Substitutions in a nanobody modelled against a putative pterin-4-alpha-carbinolamine dehydratase

A helical glutamate, hydrogen bonded by threonine and tyrosine side chains of the starting nanobody, is the most distinctive residue of this site. The target is a putative pterin-4-alpha-carbinolamine dehydratase from Chloroflexota, possibly one domain of it. All structures and effects on binding are computed predictions, not measurements.

Target sequence: MKELLYKSEIEAALADLHGWHYMKGCIVKTVKTEGFLKAISFVNSVAKLSEDQSHHPQISINFSKVSLCVTTHDAGGITKKDIELARKIDHIKC

Starting nanobody: QVQLVETGGGLVQPGGSLRLSCTASGFDNSENSLTWYRQAPGKQRELVAVISASGEYTNYTDSVRGRFTISRDNTKNMVYLQMNSLKPEDTAVYYCNVYIDDSWGQGTQVTVSS

Folding the sequences together gives this model.
Amino acid sequence: MKELLYKSEIEAALADLHGWHYMKGCIVKTVKTEGFLKAISFVNSVAKLSEDQSHHPQISINFSKVSLCVTTHDAGGITKKDIELARKIDHIKC
Amino acid sequence: QVQLVETGGGLVQPGGSLRLSCTASGFDNSENSLTWYRQAPGKQRELVAVISASGEYTNYTDSVRGRFTISRDNTKNMVYLQMNSLKPEDTAVYYCNVYIDDSWGQGTQVTVSS
């Protein structure tokens, strides 16, 4: 059973998303919000999706900017779970 | 639940052309990137070509670059692989798949032989 995506498959999937990049085994996005409270609100929305999917990104908040890093650690790379979470995050209205 | 069906394979001479088709049943292919793979006897399945859902991003394995073209028609929910300048080493069963699906279809046999 092959769970890991080829790099070209990752790039193809990210081409249909907004602002996601593949970097060192992780797909990453940085979201700029209107302020710290909006950043926290966005993070709470991400957290709800992550719990619903049982799949959690690394989240970093720098004032109004939220940086996300998504990977499947126990598979050692990017799987469909990472892409599905990223797609759902893109649908969050902020 | 996802059913992808490969068609268009056959027997051709070296230098010939074939066009493979991938059709979906039970979901909208147009929202997913799609990959063509191939598997020759005794070898591992390998990536051949990939296309994004919009069709604006494509990529190929080096051995087919410039000879194969992946394309899609989202109004018909179809993805194609145009194979030109075929070589005996292109002989394989060809499969299409979307990353959200863990299963494989039957594939379509391509045989390049004089």

Numbering is sequential along each chain, without an antibody scheme. The glutamate is target Glu9, on a helix running through Ser8, Ala12 and Asp16. The site also includes the target's loop residues Leu5 and Tyr6, and helical Lys80, Glu84 and Arg87. Every substitution is in the nanobody and is made on the incumbent, the best design so far.

Design 1 combines Ser33Pro in CDR1, Ser52Asp in CDR2 and Tyr99Lys in CDR3. Both serines pack on target Ala12, while Tyr99 contacts target Lys80 and Ile83 and hydrogen bonds to Arg87. The design ranks lower than the start and is dropped. It has no reliable pose, although an aspartate near an acidic helix and a lysine near basic residues are both plausible liabilities.

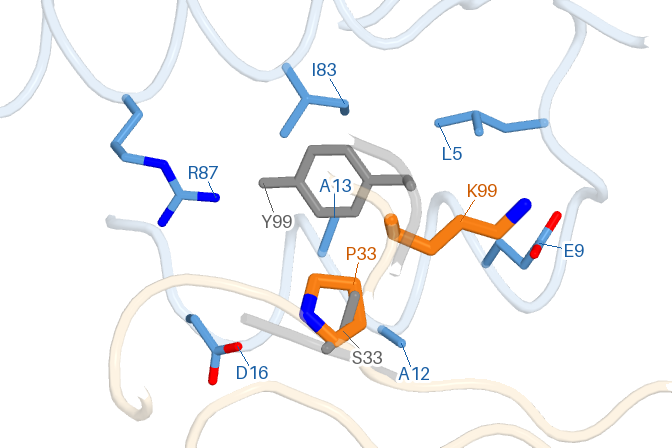
Tyr99Lys and Ser33Pro laid onto the starting pose near target Ala12, Ile83 and Arg87, with old side chains gray, new ones orange and target residues blue. The close-ups each come from a single predicted structure, whose polar contacts are dashed; some don't hold up in repeat predictions, and the text doesn't count them.

Design 2 makes only Asn32Tyr, at a CDR1 residue that grazes target Arg87. Predicted affinity falls sharply, and the start remains the incumbent. The model cannot place this nanobody with confidence, so contacts offer no explanation.

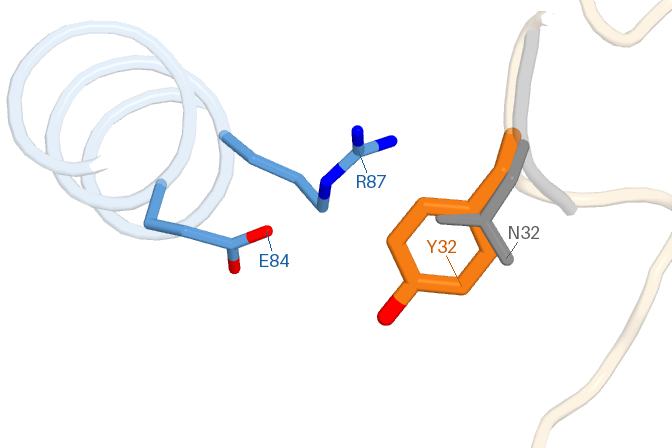
Asn32Tyr laid onto the starting pose beside target Glu84 and Arg87.

Design 3 repeats Asn32Tyr and adds Ala53Gly and Ser54Asn, at CDR2 residues whose backbones hydrogen bond to target Asp16. It is predicted to bind better and becomes the incumbent. Tyr32 lies against target Glu84 and Arg87, the backbone bonds persist, and nanobody Ser33 gains hydrogen bonds to the helix. Since the tyrosine alone fares badly, the CDR2 pair makes the difference, perhaps by letting the loop settle around Asp16.

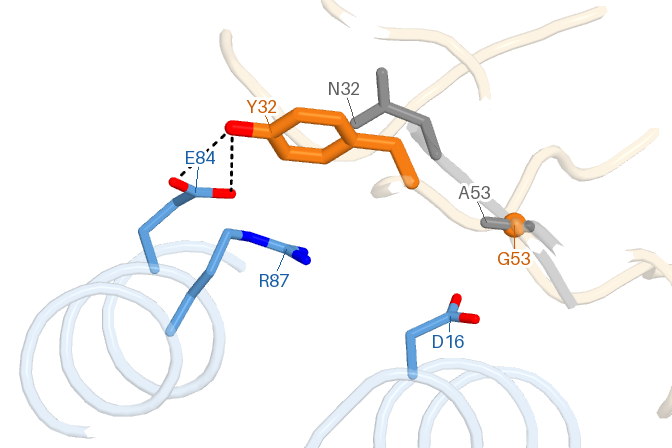
Asn32Tyr and Ala53Gly with target Asp16, Glu84 and Arg87.

Design 4 introduces Ser33Ala, Glu56Arg and Tyr99Ile. Ser33 hydrogen bonds to target Asp16 and the backbone of Ala12 and Ala13, Glu56 in CDR2 has no lasting contact, and Tyr99 now rests on target Leu5, Ala13 and Lys80. Predicted affinity rises, and all three are carried forward. Ala33 retains only the packing on Ala12, Ile99 meets Leu5, Lys80 and Ile83, and nanobody Asn54 adds bonds to Asp16 and the Ala15 backbone. Aliphatic side chains may suit this nonpolar patch, and Arg56, though without steady contact, may complement the acidic helix from a distance. Their contributions cannot be separated.

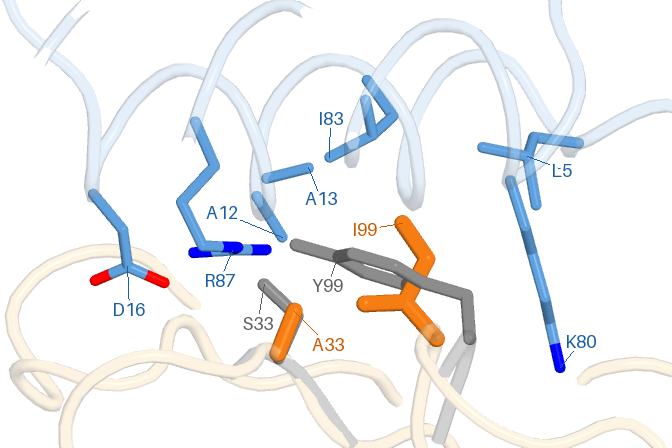
Tyr99Ile and Ser33Ala among target Leu5, Ala12, Asp16, Lys80 and Ile83.

In design 5, Tyr57Gly removes a CDR2 ring that covers target Glu11 and Ala12. This is predicted to destabilize the complex greatly and is discarded. Glycine makes no steady contact, which suggests that the ring's coverage of the helix is an important part of the interface.

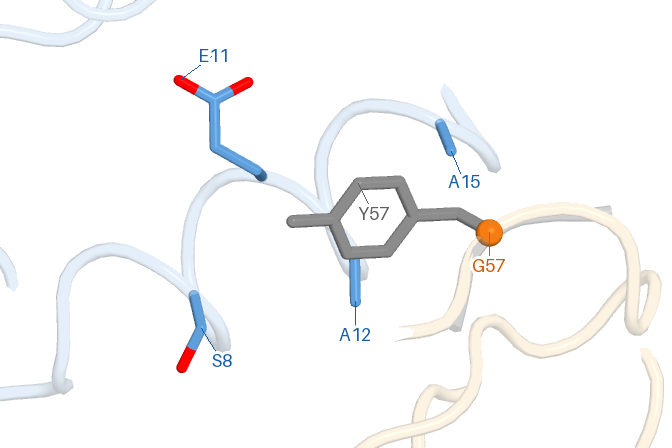
Tyr57Gly opposite target Ser8, Glu11, Ala12 and Ala15.

Design 6 carries Glu31Gly, Tyr32Arg and Val50Pro. In CDR1, Glu31 bonds to target Arg87 through its backbone and Tyr32 packs on the same residue; Val50 in CDR2 contacts target Ser8, Glu9 and Ala12. The ranking is essentially unchanged, and design 4 stays. Gly31 keeps the bond, which needs no side chain. Arg32 brings a like charge near Arg87 and Pro50 loses Ala12, but any cost is small or offset, perhaps by nanobody Ala33 reaching target Ala13.

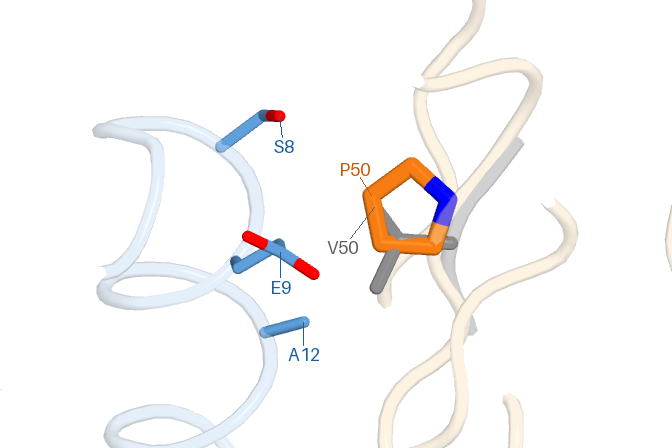
Val50Pro against target Ser8, Glu9 and Ala12.

Design 7 tests Gly53Ala, restoring the original residue where the backbone bonds to target Asp16. It is inferior by the score, so glycine is retained. Ala53 keeps that bond and packs on Asp16, but neighbouring Asn54 loses its added bonds to Asp16 and the Ala15 backbone. Even a methyl group appears to crowd this turn.

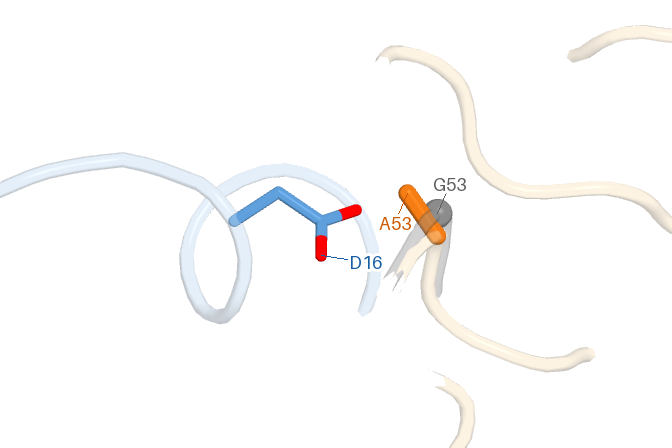
Gly53Ala next to target Asp16.

Design 8 combines Glu31Asp with Asp101Gln and Asp102Tyr in CDR3. The backbones of Glu31 and Asp101 bond to target Arg87 and Lys80 respectively, and Asp102 forms a salt bridge with Lys80 while lying near target Glu3. Predicted affinity holds about level, and the incumbent stands. Both backbone bonds survive, and Tyr102 packs on Lys80 and Glu84 and hydrogen bonds to the latter. These contacts, with relief of the repulsion from Glu3, may balance the lost salt bridge.

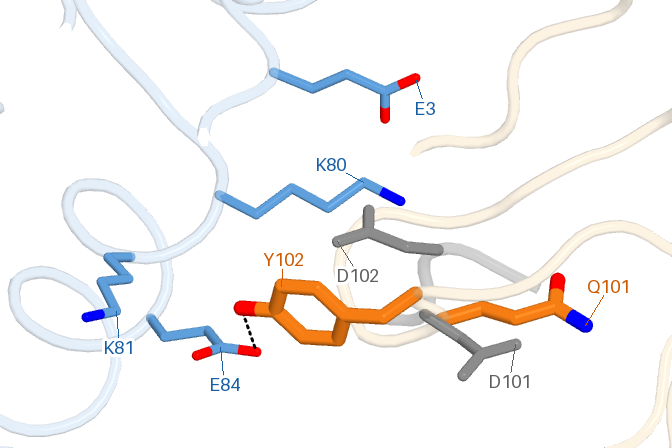
Asp102Tyr and Asp101Gln near target Glu3, Lys80 and Glu84.

Design 9 pairs Ile51Tyr with Tyr57His in CDR2. Ile51 only brushes target Ala12, whereas Tyr57 covers Glu11 and Ala12. The design ranks far lower and is not kept. The new residues touch the same partners, so contacts do not explain the drop. Histidine may cover the helix less well, or Tyr51 may disturb the base of the loop.

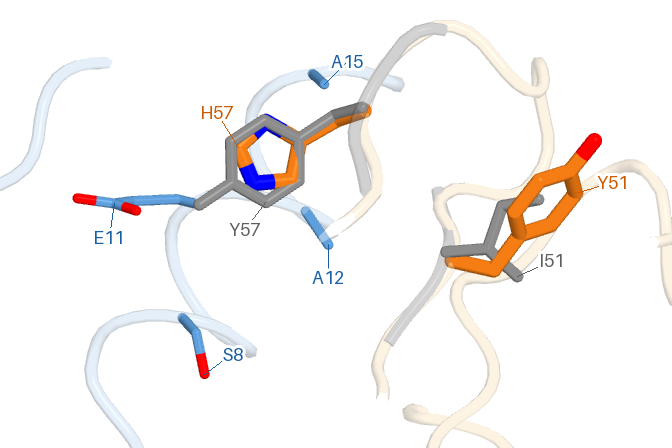
Tyr57His and Ile51Tyr beside target Ser8, Glu11, Ala12 and Ala15.

Design 10 makes Gly53Tyr in the turn that holds target Asp16. It is predicted to bind much worse, leaving design 4 in place. No dependable pose emerges, consistent with a large ring having no room where alanine is already unfavourable.

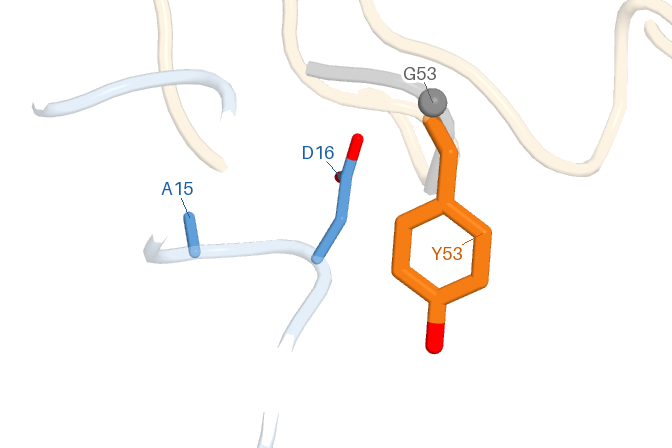
Gly53Tyr with target Ala15 and Asp16.

Design 11 brings together Glu31Asp, Gly53Asp and Asn59Ala. The first two replace residues with backbone bonds to target Arg87 and Asp16, and Asn59 in CDR2 packs on target Ser8. Predicted affinity falls steeply, and the set is rejected. Asp31 keeps its bond and Ala59 scarcely reaches Ser8. Asp53 gains a salt bridge to Arg87 but presses its charge against Asp16, while Asn54 loses its bond to Ala15. Crowding and repulsion at position 53 are the likeliest cause, though that substitution is not isolated.

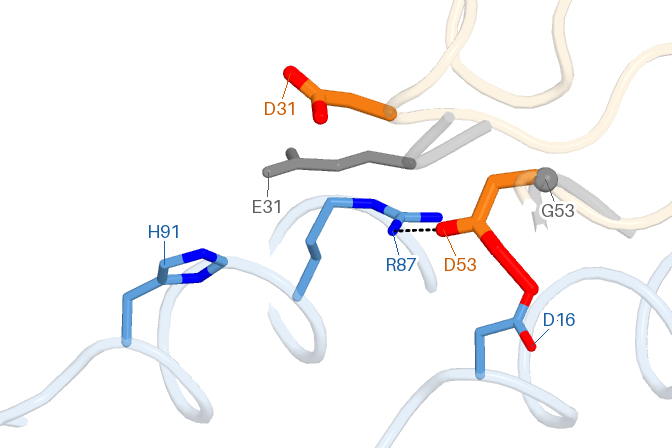
Gly53Asp and Glu31Asp near target Asp16, Arg87 and His91.

Design 12 contains Tyr32Leu, Asn54Arg and Ile99Leu. Tyr32 rests on target Arg87, Asn54 bonds to Ala15 and Asp16, and Ile99 contacts Leu5, Lys80 and Ile83. The score is comparable to the incumbent's, and nothing is adopted. Leu32 has little contact with Arg87, Glu31 loses its bond there, Arg54 keeps only the backbone bond to Asp16, and Leu99 shifts onto target Glu9. The thinner contacts do not account for the tie, though added positive charge near the acidic helix could compensate.

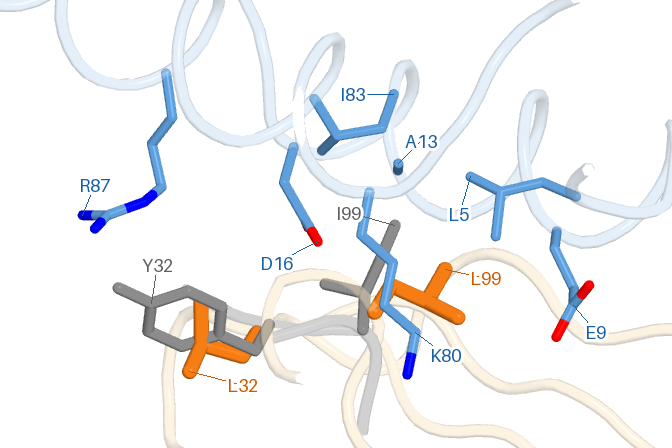
Ile99Leu and Tyr32Leu with target Leu5, Glu9, Lys80, Ile83 and Arg87.

Design 13 makes Glu31Pro at the residue whose backbone bonds to target Arg87. The substitution is predicted to stabilize the complex and is carried forward. Pro31 only skims Arg87, and nanobody Val50 and Val98 lose contacts with target Ala12 and Lys80 respectively, so contacts do not explain the gain. Proline may restrain CDR1 in a useful shape; charge removal alone seems less likely, as design 6 with Gly31 merely ties.

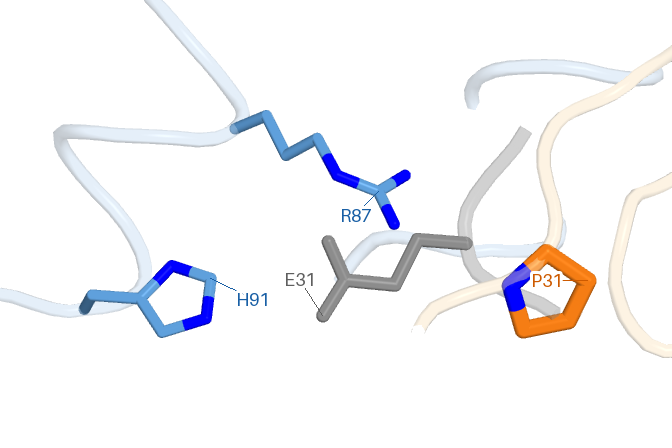
Glu31Pro near target Arg87 and His91.

Design 14 applies Ala33Ser, Asn54Ser and Ile99Phe. Ala33 sits on target Ala12, Asn54 bonds to Ala15 and Asp16, and Ile99 now contacts Leu5 and Glu9. It is predicted to bind worse, and design 13 remains. Ser33 meets the helix only loosely and Ser54 loses the Ala15 bond. Phe99 spreads over Leu5, Ala13, Lys80 and Ile83, and nanobody Arg56 gains a salt bridge to Asp16. These additions apparently do not make up for a looser fit at positions 33 and 54, although no single substitution can be blamed.

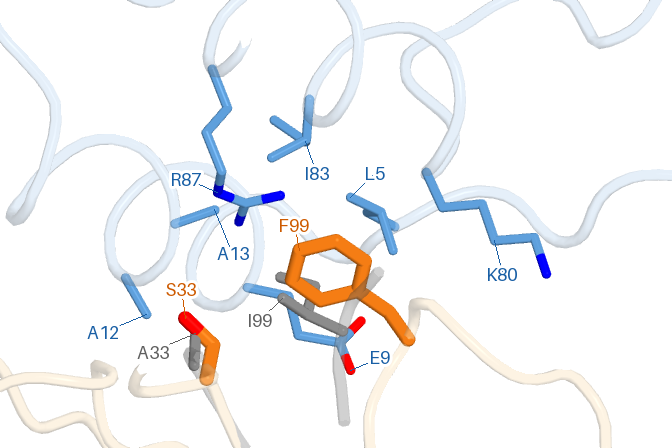
Ile99Phe and Ala33Ser among target Leu5, Ala12, Ala13, Lys80 and Ile83.

Design 15 combines Asn59Gly, at the contact with target Ser8, and Ser103Lys, at a CDR3 residue with no persistent contact. Superior by the score, it becomes the incumbent. Neither new residue steadily touches the target, but nanobody Val50 regains its packing on Ala12. The gain is presumably indirect, through seating of CDR2 or overall charge, and cannot be assigned to either substitution.

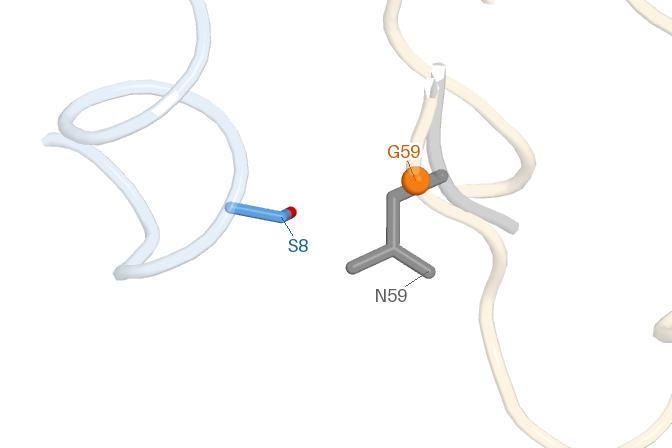
Asn59Gly opposite target Ser8.

Design 16 carries Gly53Asp, Tyr57His and Ile100Val. Gly53 bonds to target Asp16, Tyr57 covers Ser8, Glu11 and Ala12, and Ile100 in CDR3 lightly touches Lys80 and Glu84. It ranks far below the incumbent and is set aside. Its pose is uncertain, but Asp53 and His57 each appear in an earlier design with a large drop, making them likelier causes than the conservative valine.

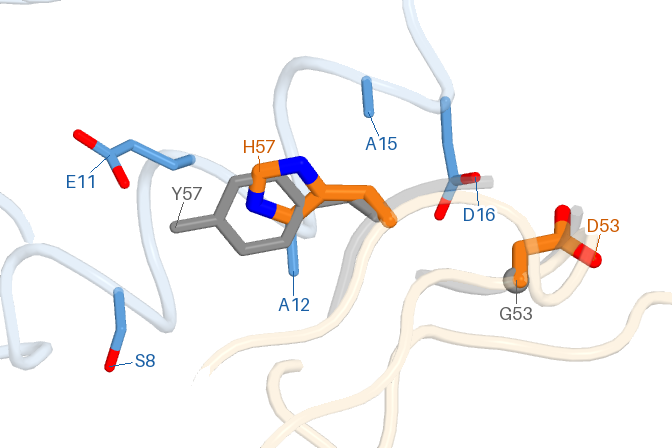
Tyr57His and Gly53Asp with target Ser8, Glu11, Ala12 and Asp16.

Design 17 makes Ala33Val and Ser52Arg, replacing small residues that both pack on target Ala12. Predicted affinity falls by a wide margin, and design 15 stays. The model finds no convincing placement. An alanine lets the nanobody approach the helix closely, and larger side chains here probably prevent that approach.

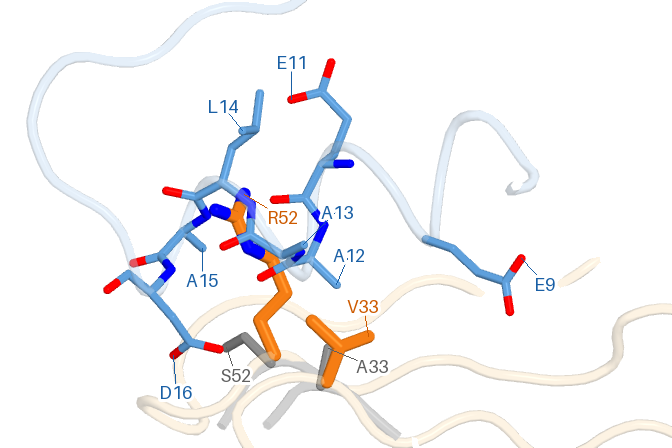
Ser52Arg and Ala33Val laid onto the incumbent's pose around target Glu9, Ala12, Ala13 and Asp16.

Design 18 tests Ile99Asn, where isoleucine packs on target Leu5, Glu9 and Ala13. It is predicted to destabilize the complex and is not adopted. Asn99 only grazes Ala13, Lys80 and Ile83, while nanobody Asn97, Val98 and Asp101 gain hydrogen bonds to Lys80. Those bonds seem not to replace the lost nonpolar packing.

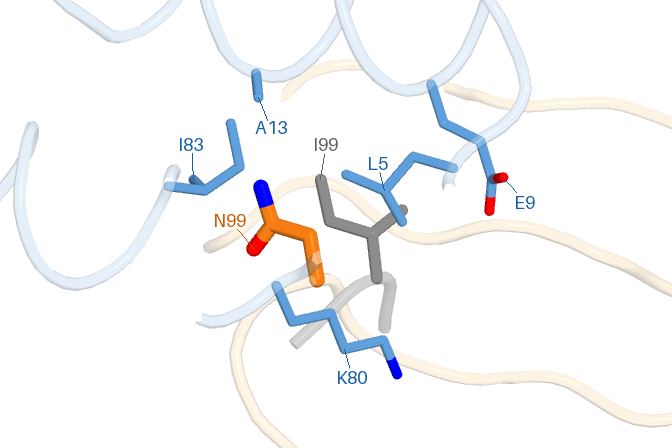
Ile99Asn among target Leu5, Glu9, Ala13, Lys80 and Ile83.

Design 15 is the best overall, with a confidently modelled interface and a predicted affinity far above that of the start. It carries Glu31Pro, Asn32Tyr, Ser33Ala, Ala53Gly, Ser54Asn, Glu56Arg, Asn59Gly, Tyr99Ile and Ser103Lys.

Final nanobody: QVQLVETGGGLVQPGGSLRLSCTASGFDNSPYALTWYRQAPGKQRELVAVISGNGRYTGYTDSVRGRFTISRDNTKNMVYLQMNSLKPEDTAVYYCNVIIDDKWGQGTQVTVSS

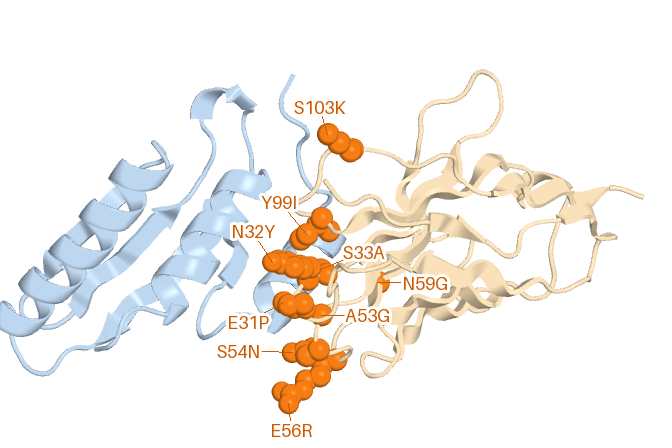
The final complex, with the target pale blue, the nanobody pale orange and side chains that differ from the start as orange spheres.

The predictions favor a binder that fits closely along the target helix from Ser8 to Asp16. Nanobody Thr35 and Tyr37 hydrogen bond to target Glu9 and Leu47 packs on Tyr6 and Glu9, although these positions are never varied. Target Ala12 is best met by small residues at 33 and 52, with tyrosine at 57 covering the adjacent surface. Target Asp16 is best held by the backbone of a turn with glycine at 53, supported by asparagine at 54. Position 99 favors an aliphatic side chain against target Leu5 and Ala13. At the edge, proline is favored at 31 near target Arg87, while positions 32 and 102 appear to tolerate several chemistries. The predictions argue against every side chain tried at 53, particularly a bulky or acidic one, against enlarging 33 and 52 together, against replacing the tyrosine at 57, and against polar residues at 99.